# Single-residue variants of an antibody Fv against the 2-oxoglutarate carboxylase large subunit

The target was the large subunit of 2-oxoglutarate carboxylase from Bacteroidia, in a sequence that may represent a single domain. The modelled site comprised strands and adjoining loops, where glutamates and lysines lay among nonpolar residues.

Target sequence: MEKKHQQEEYVDFVVTARKYKTLLTAKYKSRPMWHKPSAGDVVSHLPGTIIKIMVEEGQAVEAGQLLLIHEAMKMQNRVVAPISGVVVELNVKEGDKITKNHLMVKIESK

Starting Fv: VH: EVQLVQSGAEVKKPGSSVKVSCKASGYTFTDYVISWVRQAPGQGLEWMGVIYLAMGKINYAQKFQGRVTITADESTSTAYMELSSLRSEDTAVYYCARRPLTGPMGYDYWGQGTLVTVSS VL: NFMLTQPHSVSESPGKTVTISCTRSSGGSTIGIVQWYQQRPGSAPTTVIYEDDKRPSGVPDRFSGSIDSSSNSASLTISGLKTEDEADYYCQSRDTRTKAYVFGGGTKLTVL

Structure prediction before any mutation:
């Protein structure tokens, strides 16, 4: 029963992933790539500057672990991991000026 | 007891290759990251590259890109570094070092070092 | 290119305090997180400070680390110097642009 339930959820995710890939056709190559939301996506909520990065791609992290410091509105904000997992994307560098809704870190649960 | 035991010293001619081994014991191999760091005689430490054993991901220092190959064999808990097209300036002690996958970005254990001498 | 600059050598008497600097070259961004390694002659390096200011178990509390973001630098401070502290000291940080680990040039500490 549980394996059948997991199998059905897997098929649904695959279909959803194919739809997203279809929407990212050649006409949109010059646009920022649309990212499928997930619990491990660490997205900026304000424009600001990346002050310090505490992690690297491939590093395992625990939920609540400090990932980076983001300065917005002249305040330094501690950006923490929303879930435990592995950092699979680190899309910022120290000194970067980033916009709102920038995917800074992607964490995948293990 | 945690150990990183490296292969013995080597003498090589210019233009050849060397492959240094680093056998790990006393811990779960894939819970750690392995880096290779070298030190020329009388000089400082120089990072060469890293392998993330759990993911099989590898990053090389730009200086060595194209000449260095880092690999690992999980079944023997052994990491390898191969450096090709050797020159005299590649004469150095080569270290493997580990750090926790979850933890600080500093290395907590180092191998004993492997002297590689490149001479005509 | 990202570089970490350390003084070539420092010296001080037993019982005194020494500070070893580590400065990131070229301006703009803050120095990243910094580790410090001690290397005694004939030995592999060992960690004395990680994540800027934390000590591994077994490292005496007379070793301390700090960051000065305004000068883009890190410092290793050793108080109550002992002759056993005579070693080479390396700072290390990560270049987030290239994802490379970067070591400073090293500082030879002589305890006179």
């Amino acid at each position: 029963m549980e394996k059948k339930h997991q199998q059905e959820e897997y098929v649904d995710f695959v279909v959803t992933a194919r739809k997203y890939k279809t929407l990212l056709t050649a006409k949109y190559k010059s646009r920022p790539m649309w990212h499928k939301p997930s619990a491990g996506d660490v997205v900026s909520h304000l424009p600001g500057t990346i002050i310090k990065i505490m992690v690297e791609e491939g590093q395992a992290v625990e939920a609540g672990q400090l990932l980076l410091i983001h300065e917005a509105m002249k305040m330094q904000n501690r950006v923490v991991a929303p879930i435990s997992g592995v950092v699979v994307e680190l899309n910022v560098k120290e000194g970067d000026k980033i916009t709102k809704n920038h995917l800074m870190v992607k964490i995948e649960s293990k | 007891e945690v150990q990183l035991v490296q292969s013995g010293a080597e003498v090589k001619k210019p233009g050849s290759s060397v492959k240094v081994s680093c056998k790990a014991s006393g811990y779960t191999f894939t819970d750690y990251v392995i880096s290779w760091v070298r030190q020329a005689p009388g000089q400082g430490l120089e990072w060469m590259g890293v392998i993330y054993l759990a993911m099989g991901k590898i990053n090389y220092a730009q200086k060595f890109q194209g000449r260095v190959t880092i690999t690992a064999d999980e079944s023997t808990s052994t990491a390898y570094m191969e450096l090709s097209s050797l020159r005299s300036e590649d004469t150095a002690v080569y270290y493997c070092a580990r750090r926790p996958l979850t933890g600080p970005m500093g290395y907590d254990y180092w191998g004993q070092g492997t002297l590689v001498t490149v001479s005509s | 290119n990202f570089m970490l600059t350390q003084p070539h050598s420092v010296s001080e008497s037993p019982g005194k305090t020494v500070t070893i600097s580590c400065t990131r070259s070229s301006g703009g961004s803050t120095i990243g997180i910094v580790q410090w390694y001690q290397q005694r002659p004939g030995s592999a390096p060992t960690t004395v400070i990680y994540e800027d200011d934390k000590r591994p178990s077994g490292v005496p509390d007379r070793f301390s680390g700090s960051i000065d973001s305004s000068s883009n630098s890190a410092s290793l401070t050793i108080s109550g110097l002992k002759t056993e502290d005579e070693a080479d000291y390396y700072c290390q940080s990560r270049d987030t642009r290239t994802k490379a680990y970067v070591f400073g040039g090293g500082t030879k500490l002589t305890v006179l």

Residues were numbered sequentially along each chain, without an antibody numbering scheme, and binder residues are marked VH or VL. All structures and effects were predicted, and none rested on a binding measurement.

In the starting model, target E56 formed salt bridges with VH R99 and VL R94, and target E57 with VH K57 and VL K99. VL D52 paired with target K52, and VL R24 with target E94. Each variant was compared with the parent sequence, meaning the best design up to that point.

## VH Y52→W

With VH Y52→W in place, the parent sequence was predicted to be outperformed as a binder. The CDR-H2 tyrosine had hydrogen-bonded to target E56 and the E57 backbone while resting against E56 and G58. Tryptophan lost the hydrogen bonds but lay across E56, E57 and G58, suggesting that its broader ring more than repaid the loss. The change was carried forward.

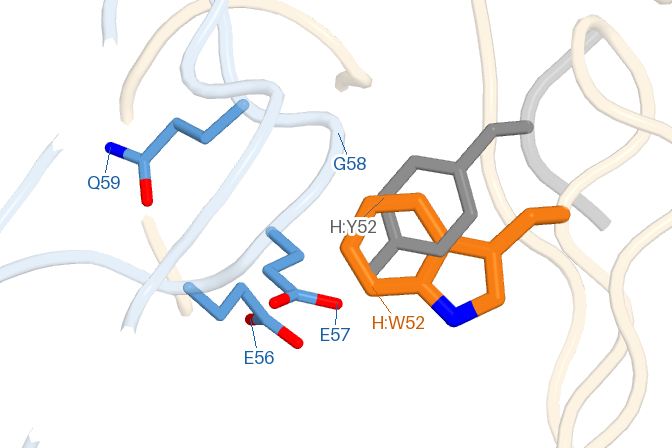
VH Y52→W, with the old side chain in gray, the new one in orange, and target E56, E57, G58 and Q59 in blue. Throughout, dashed lines are the polar contacts of just the one model drawn; the text counts only contacts that most of the models share.

## VL K99→D

Predicted binding with VL K99→D worsened greatly. The CDR-L3 lysine had formed a salt bridge with target E57, whereas the variant could not be placed reliably on the target. Aspartate would remove that pairing and bring a like charge toward the glutamate. Lysine was retained.

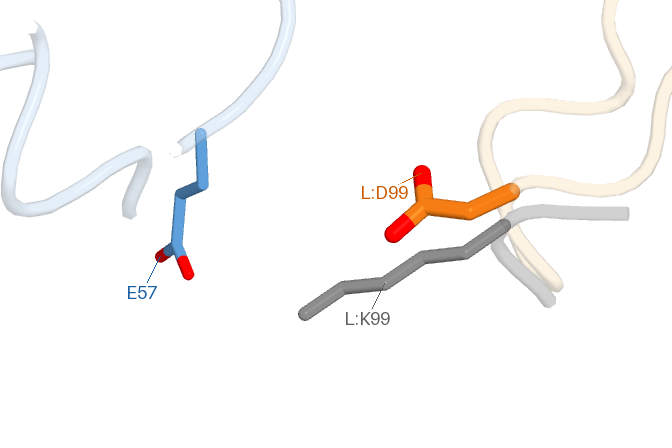
VL K99→D with target E57.

## VH I34→T

Where VH I34→T was made, computed affinity fell steeply. This CDR-H1 isoleucine had no persistent contact with the target, and the variant's binding geometry was uncertain, so contacts did not explain the result. A smaller, polar residue may have weakened the internal packing that supports the loops. The change was discarded.

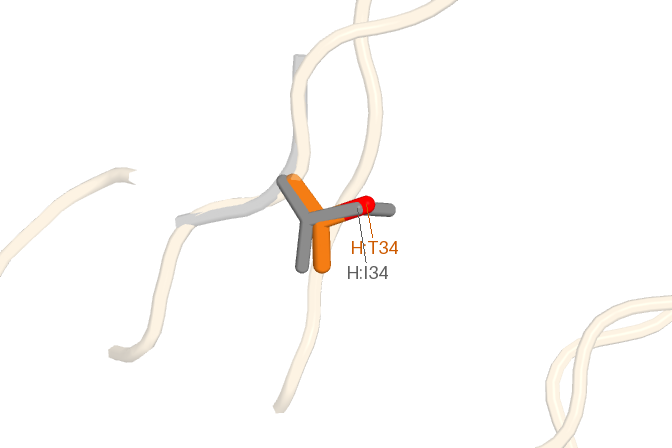
VH I34→T laid onto the parent's pose, with no target residue close enough to be drawn.

## VH L101→F

Carrying VH L101→F, the Fv was predicted to bind the target much as before. The CDR-H3 leucine had made a backbone-to-backbone hydrogen bond with target A60, and phenylalanine instead packed against G58 and A60. The added packing may have roughly offset the lost bond. The parent sequence was kept.

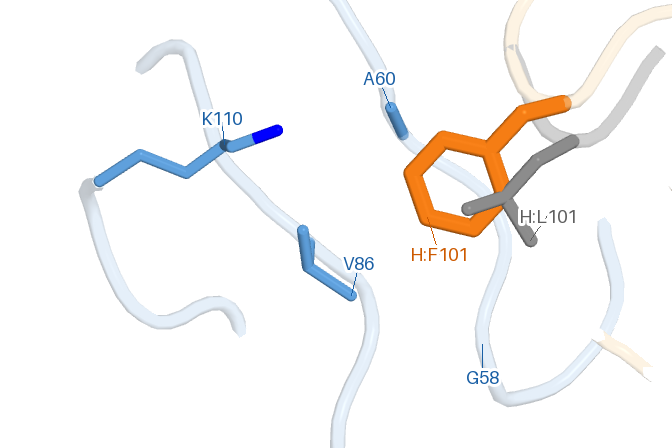
VH L101→F with target G58, A60, V86 and K110.

## VL R94→M

The VL R94→M variant was predicted to bind the target far worse. In CDR-L3, arginine had both packed against target E56 and formed a salt bridge with it, and no dependable complex emerged with methionine. Because methionine is also long and flexible, the loss of the charged, hydrogen-bonding tip was the likely cause. Arginine stayed.

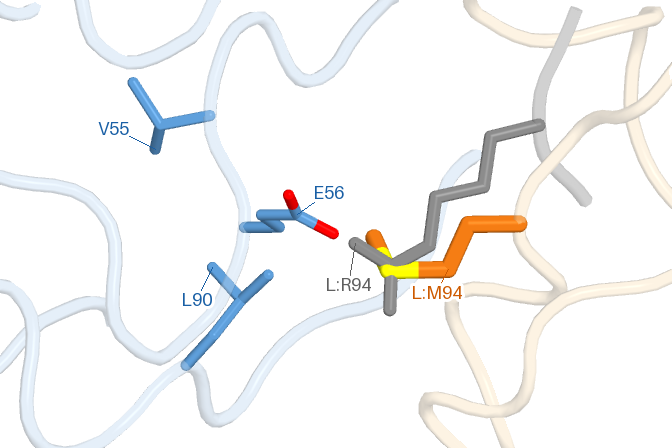
VL R94→M with target V55, E56 and L90.

## VL T30→I

For the modelled complex, VL T30→I was a strongly affinity-reducing change. The CDR-L1 threonine had lain against target I51 and hydrogen-bonded to its backbone, while the variant's placement was unresolved. Isoleucine keeps the branched shape but replaces the hydroxyl with nonpolar bulk, probably a poor partner for an exposed strand backbone. The change was dropped.

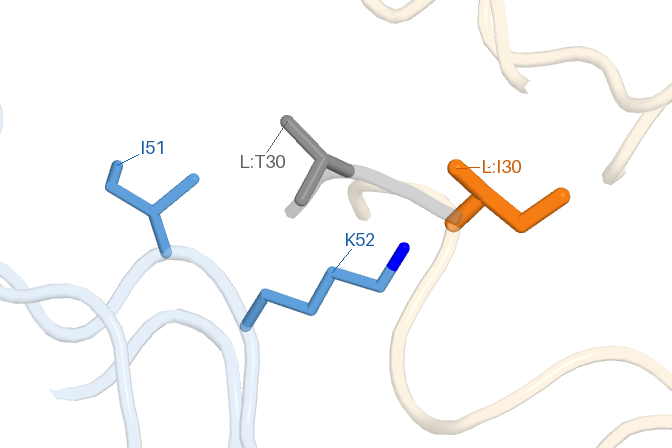
VL T30→I laid onto the parent's pose, with target I51 and K52.

## VL S29→F

If VL S29→F were adopted, the parent sequence was expected to remain by far the better binder. This CDR-L1 serine had sat against target E94, and the phenylalanine variant gave no trustworthy arrangement. A large hydrophobic ring may have crowded the glutamate or shielded it from water. Serine was retained.

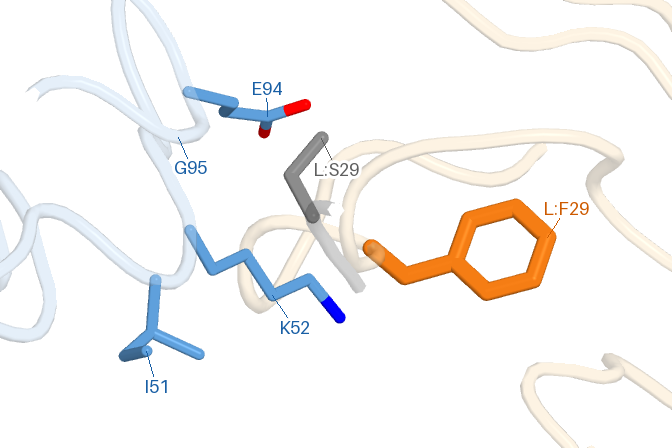
VL S29→F laid onto the parent's pose, with target I51, K52, E94 and G95.

## VL K99→H

Modelled binding with VL K99→H deteriorated sharply. The lysine that bridged to target E57 was again removed, and again the Fv could not be positioned with confidence. Histidine is shorter and mostly uncharged at neutral pH. Taken with the aspartate result, this suggested that the position needed a long, positive side chain, and that merely avoiding a negative charge was insufficient. The parent sequence stood.

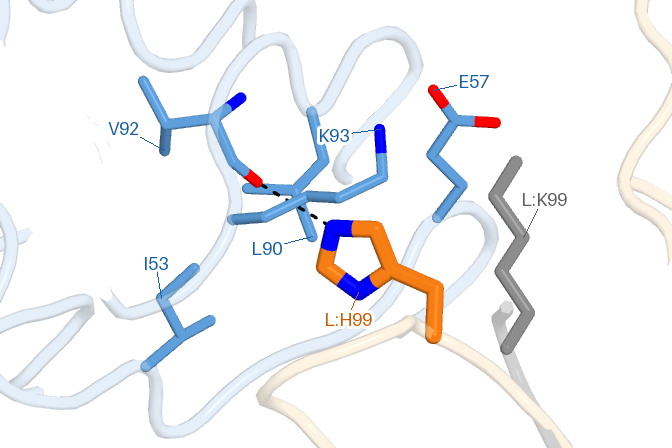
VL K99→H with target I53, E57, L90, V92 and K93.

## VL G32→Q

Where VL G32→Q was introduced, predicted affinity dropped far below that of the parent sequence. The CDR-L1 glycine had only grazed target K52 and E94, and the glutamine's contacts could not be assigned reliably. There may have been no room for a side chain, or the loop may have needed backbone angles that favor glycine. The change was not kept.

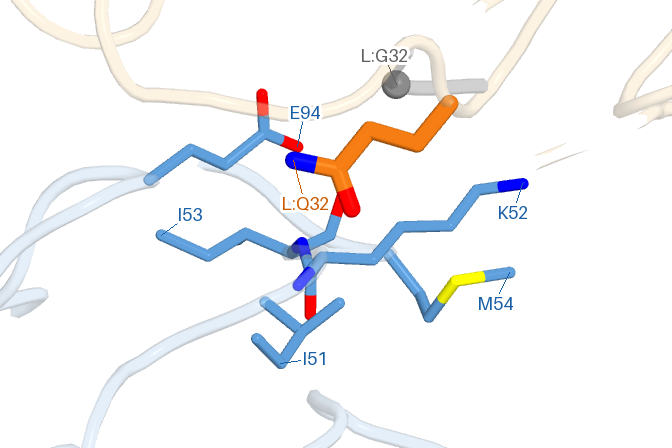
VL G32→Q laid onto the parent's pose, with target I51, K52, I53, M54 and E94.

## VH R99→Q

Bearing VH R99→Q, the Fv was predicted to bind the target much less readily. The CDR-H3 arginine had formed a salt bridge with target E56, and the variant had no well-defined binding mode. Glutamine can donate hydrogen bonds but is shorter and neutral. Target E56 thus appeared to need a positive partner here even with VL R94 present, and arginine was retained.

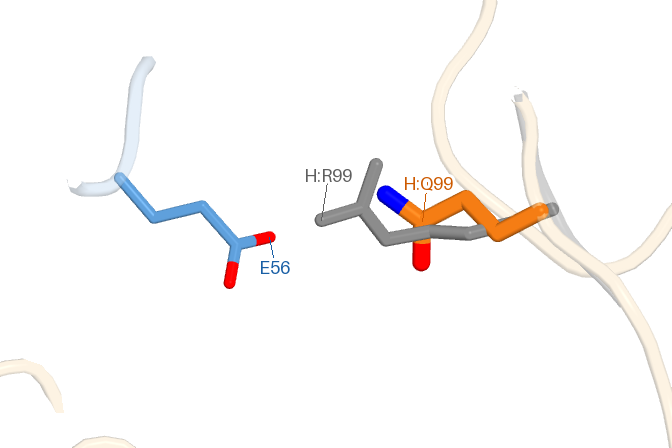
VH R99→Q laid onto the parent's pose, with target E56.

## VH L101→I

The VH L101→I variant was predicted to bind the target better. Isoleucine preserved the leucine's main-chain hydrogen bond with target A60, and the Fv shifted on the target. The unchanged contact did not explain the gain. Unlike leucine and phenylalanine, isoleucine branches next to the backbone, which may have favored a CDR-H3 conformation suited to the site. This variant, which also carried VH W52, became the parent sequence.

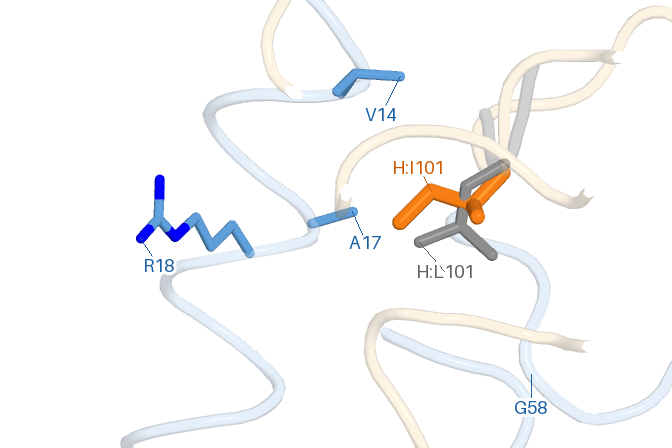
VH L101→I, with the previous binder laid onto the new pose and target V14, A17, R18 and G58 drawn.

## VH T102→F

For the Fv in complex with the target, VH T102→F was computed to reduce affinity severely. The CDR-H3 threonine had lightly brushed target Q59, A60 and Q65, and with phenylalanine the bound orientation was in doubt. Light contact need not mean free space, and the ring may have been too bulky or too nonpolar beside these glutamines. Threonine stayed.

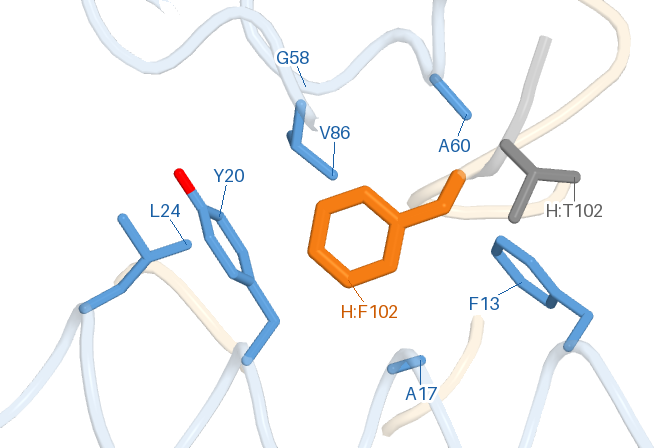
VH T102→F with target F13, A17, Y20, L24, G58, A60 and V86.

## VL R94→N

If VL R94→N went ahead, the parent sequence was predicted to be much the better binder. In the current parent, arginine hydrogen-bonded to the backbone of target I53 and V55, besides packing and pairing its charge with E56. Asparagine made only marginal contact with E56, and the Fv moved. Since both a long nonpolar residue and a short polar one fared poorly, the position probably required reach and positive charge together. The change was discarded.

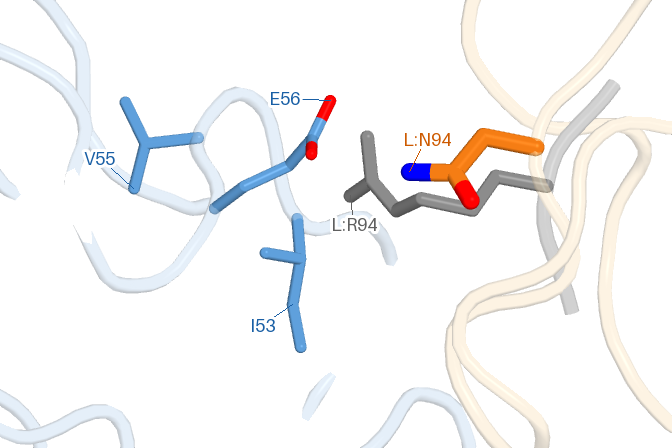
VL R94→N with target I53, V55 and E56.

## VH G103→R

Predicted binding with VH G103→R improved greatly. Like the glycine before it, this CDR-H3 arginine scarcely reached target Q59, so its own contacts did not account for the gain. The Fv repositioned, however, bringing VH P104 against target V55 and VL I33 against target K52. VL R94 lost its packing against target E56 but kept the salt bridge. The benefit may have been indirect, with replacement of a flexible glycine reshaping the loop, although added positive charge near an acidic site could also have contributed. The change was carried forward.

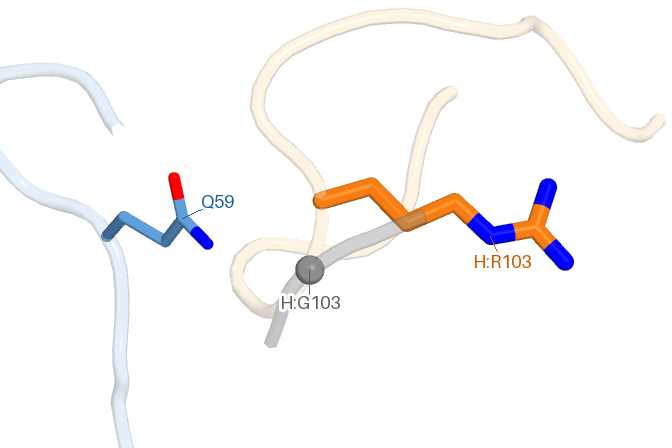
VH G103→R with target Q59.

## VH Y52→W, L101→I and G103→R combined

The best design of the series carried these three VH changes and an unaltered VL. It was predicted to bind far better than the starting Fv, and its interface was modelled with confidence.

Final Fv: VH: EVQLVQSGAEVKKPGSSVKVSCKASGYTFTDYVISWVRQAPGQGLEWMGVIWLAMGKINYAQKFQGRVTITADESTSTAYMELSSLRSEDTAVYYCARRPITRPMGYDYWGQGTLVTVSS VL: NFMLTQPHSVSESPGKTVTISCTRSSGGSTIGIVQWYQQRPGSAPTTVIYEDDKRPSGVPDRFSGSIDSSSNSASLTISGLKTEDEADYYCQSRDTRTKAYVFGGGTKLTVL

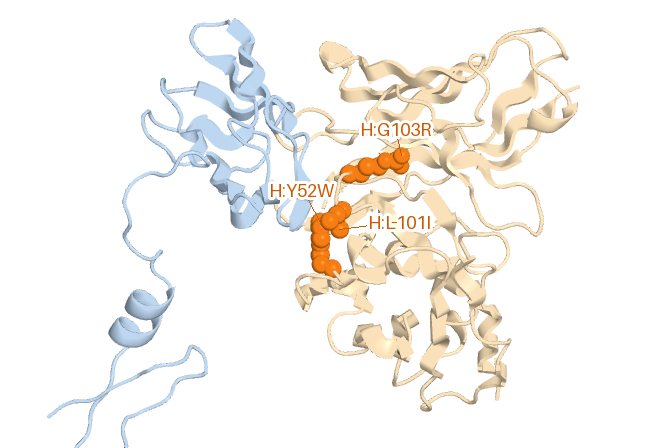
The final complex, with the target in pale blue, the Fv in pale orange, and the side chains introduced by VH Y52→W, L101→I and G103→R as orange spheres.

The predictions favored long, positive side chains around the target's acidic loop: VH R99 and VL R94 for E56, and VL K99 for E57. Other modelled contacts came from positions that were never varied, including VH K57 with target E57, VL D52 with target K52, VL Y101 with target E56, and VL T96 with the backbone of target E94.

Around this charged center, they favored a broad aromatic ring at VH 52, lying over target E56, G58 and Q59, and a small hydroxyl-bearing residue at VL 30 for the backbone of target I51. In CDR-H3, isoleucine was preferred at VH 101 beside target A60, and arginine over glycine at VH 103, both possibly through loop shape. The predictions argued against neutralizing or reversing the tested positive charges, placing large side chains at VL 29, VL 32 or VH 102, and exchanging VH I34 for a smaller polar residue, even though it made no steady contact with the target.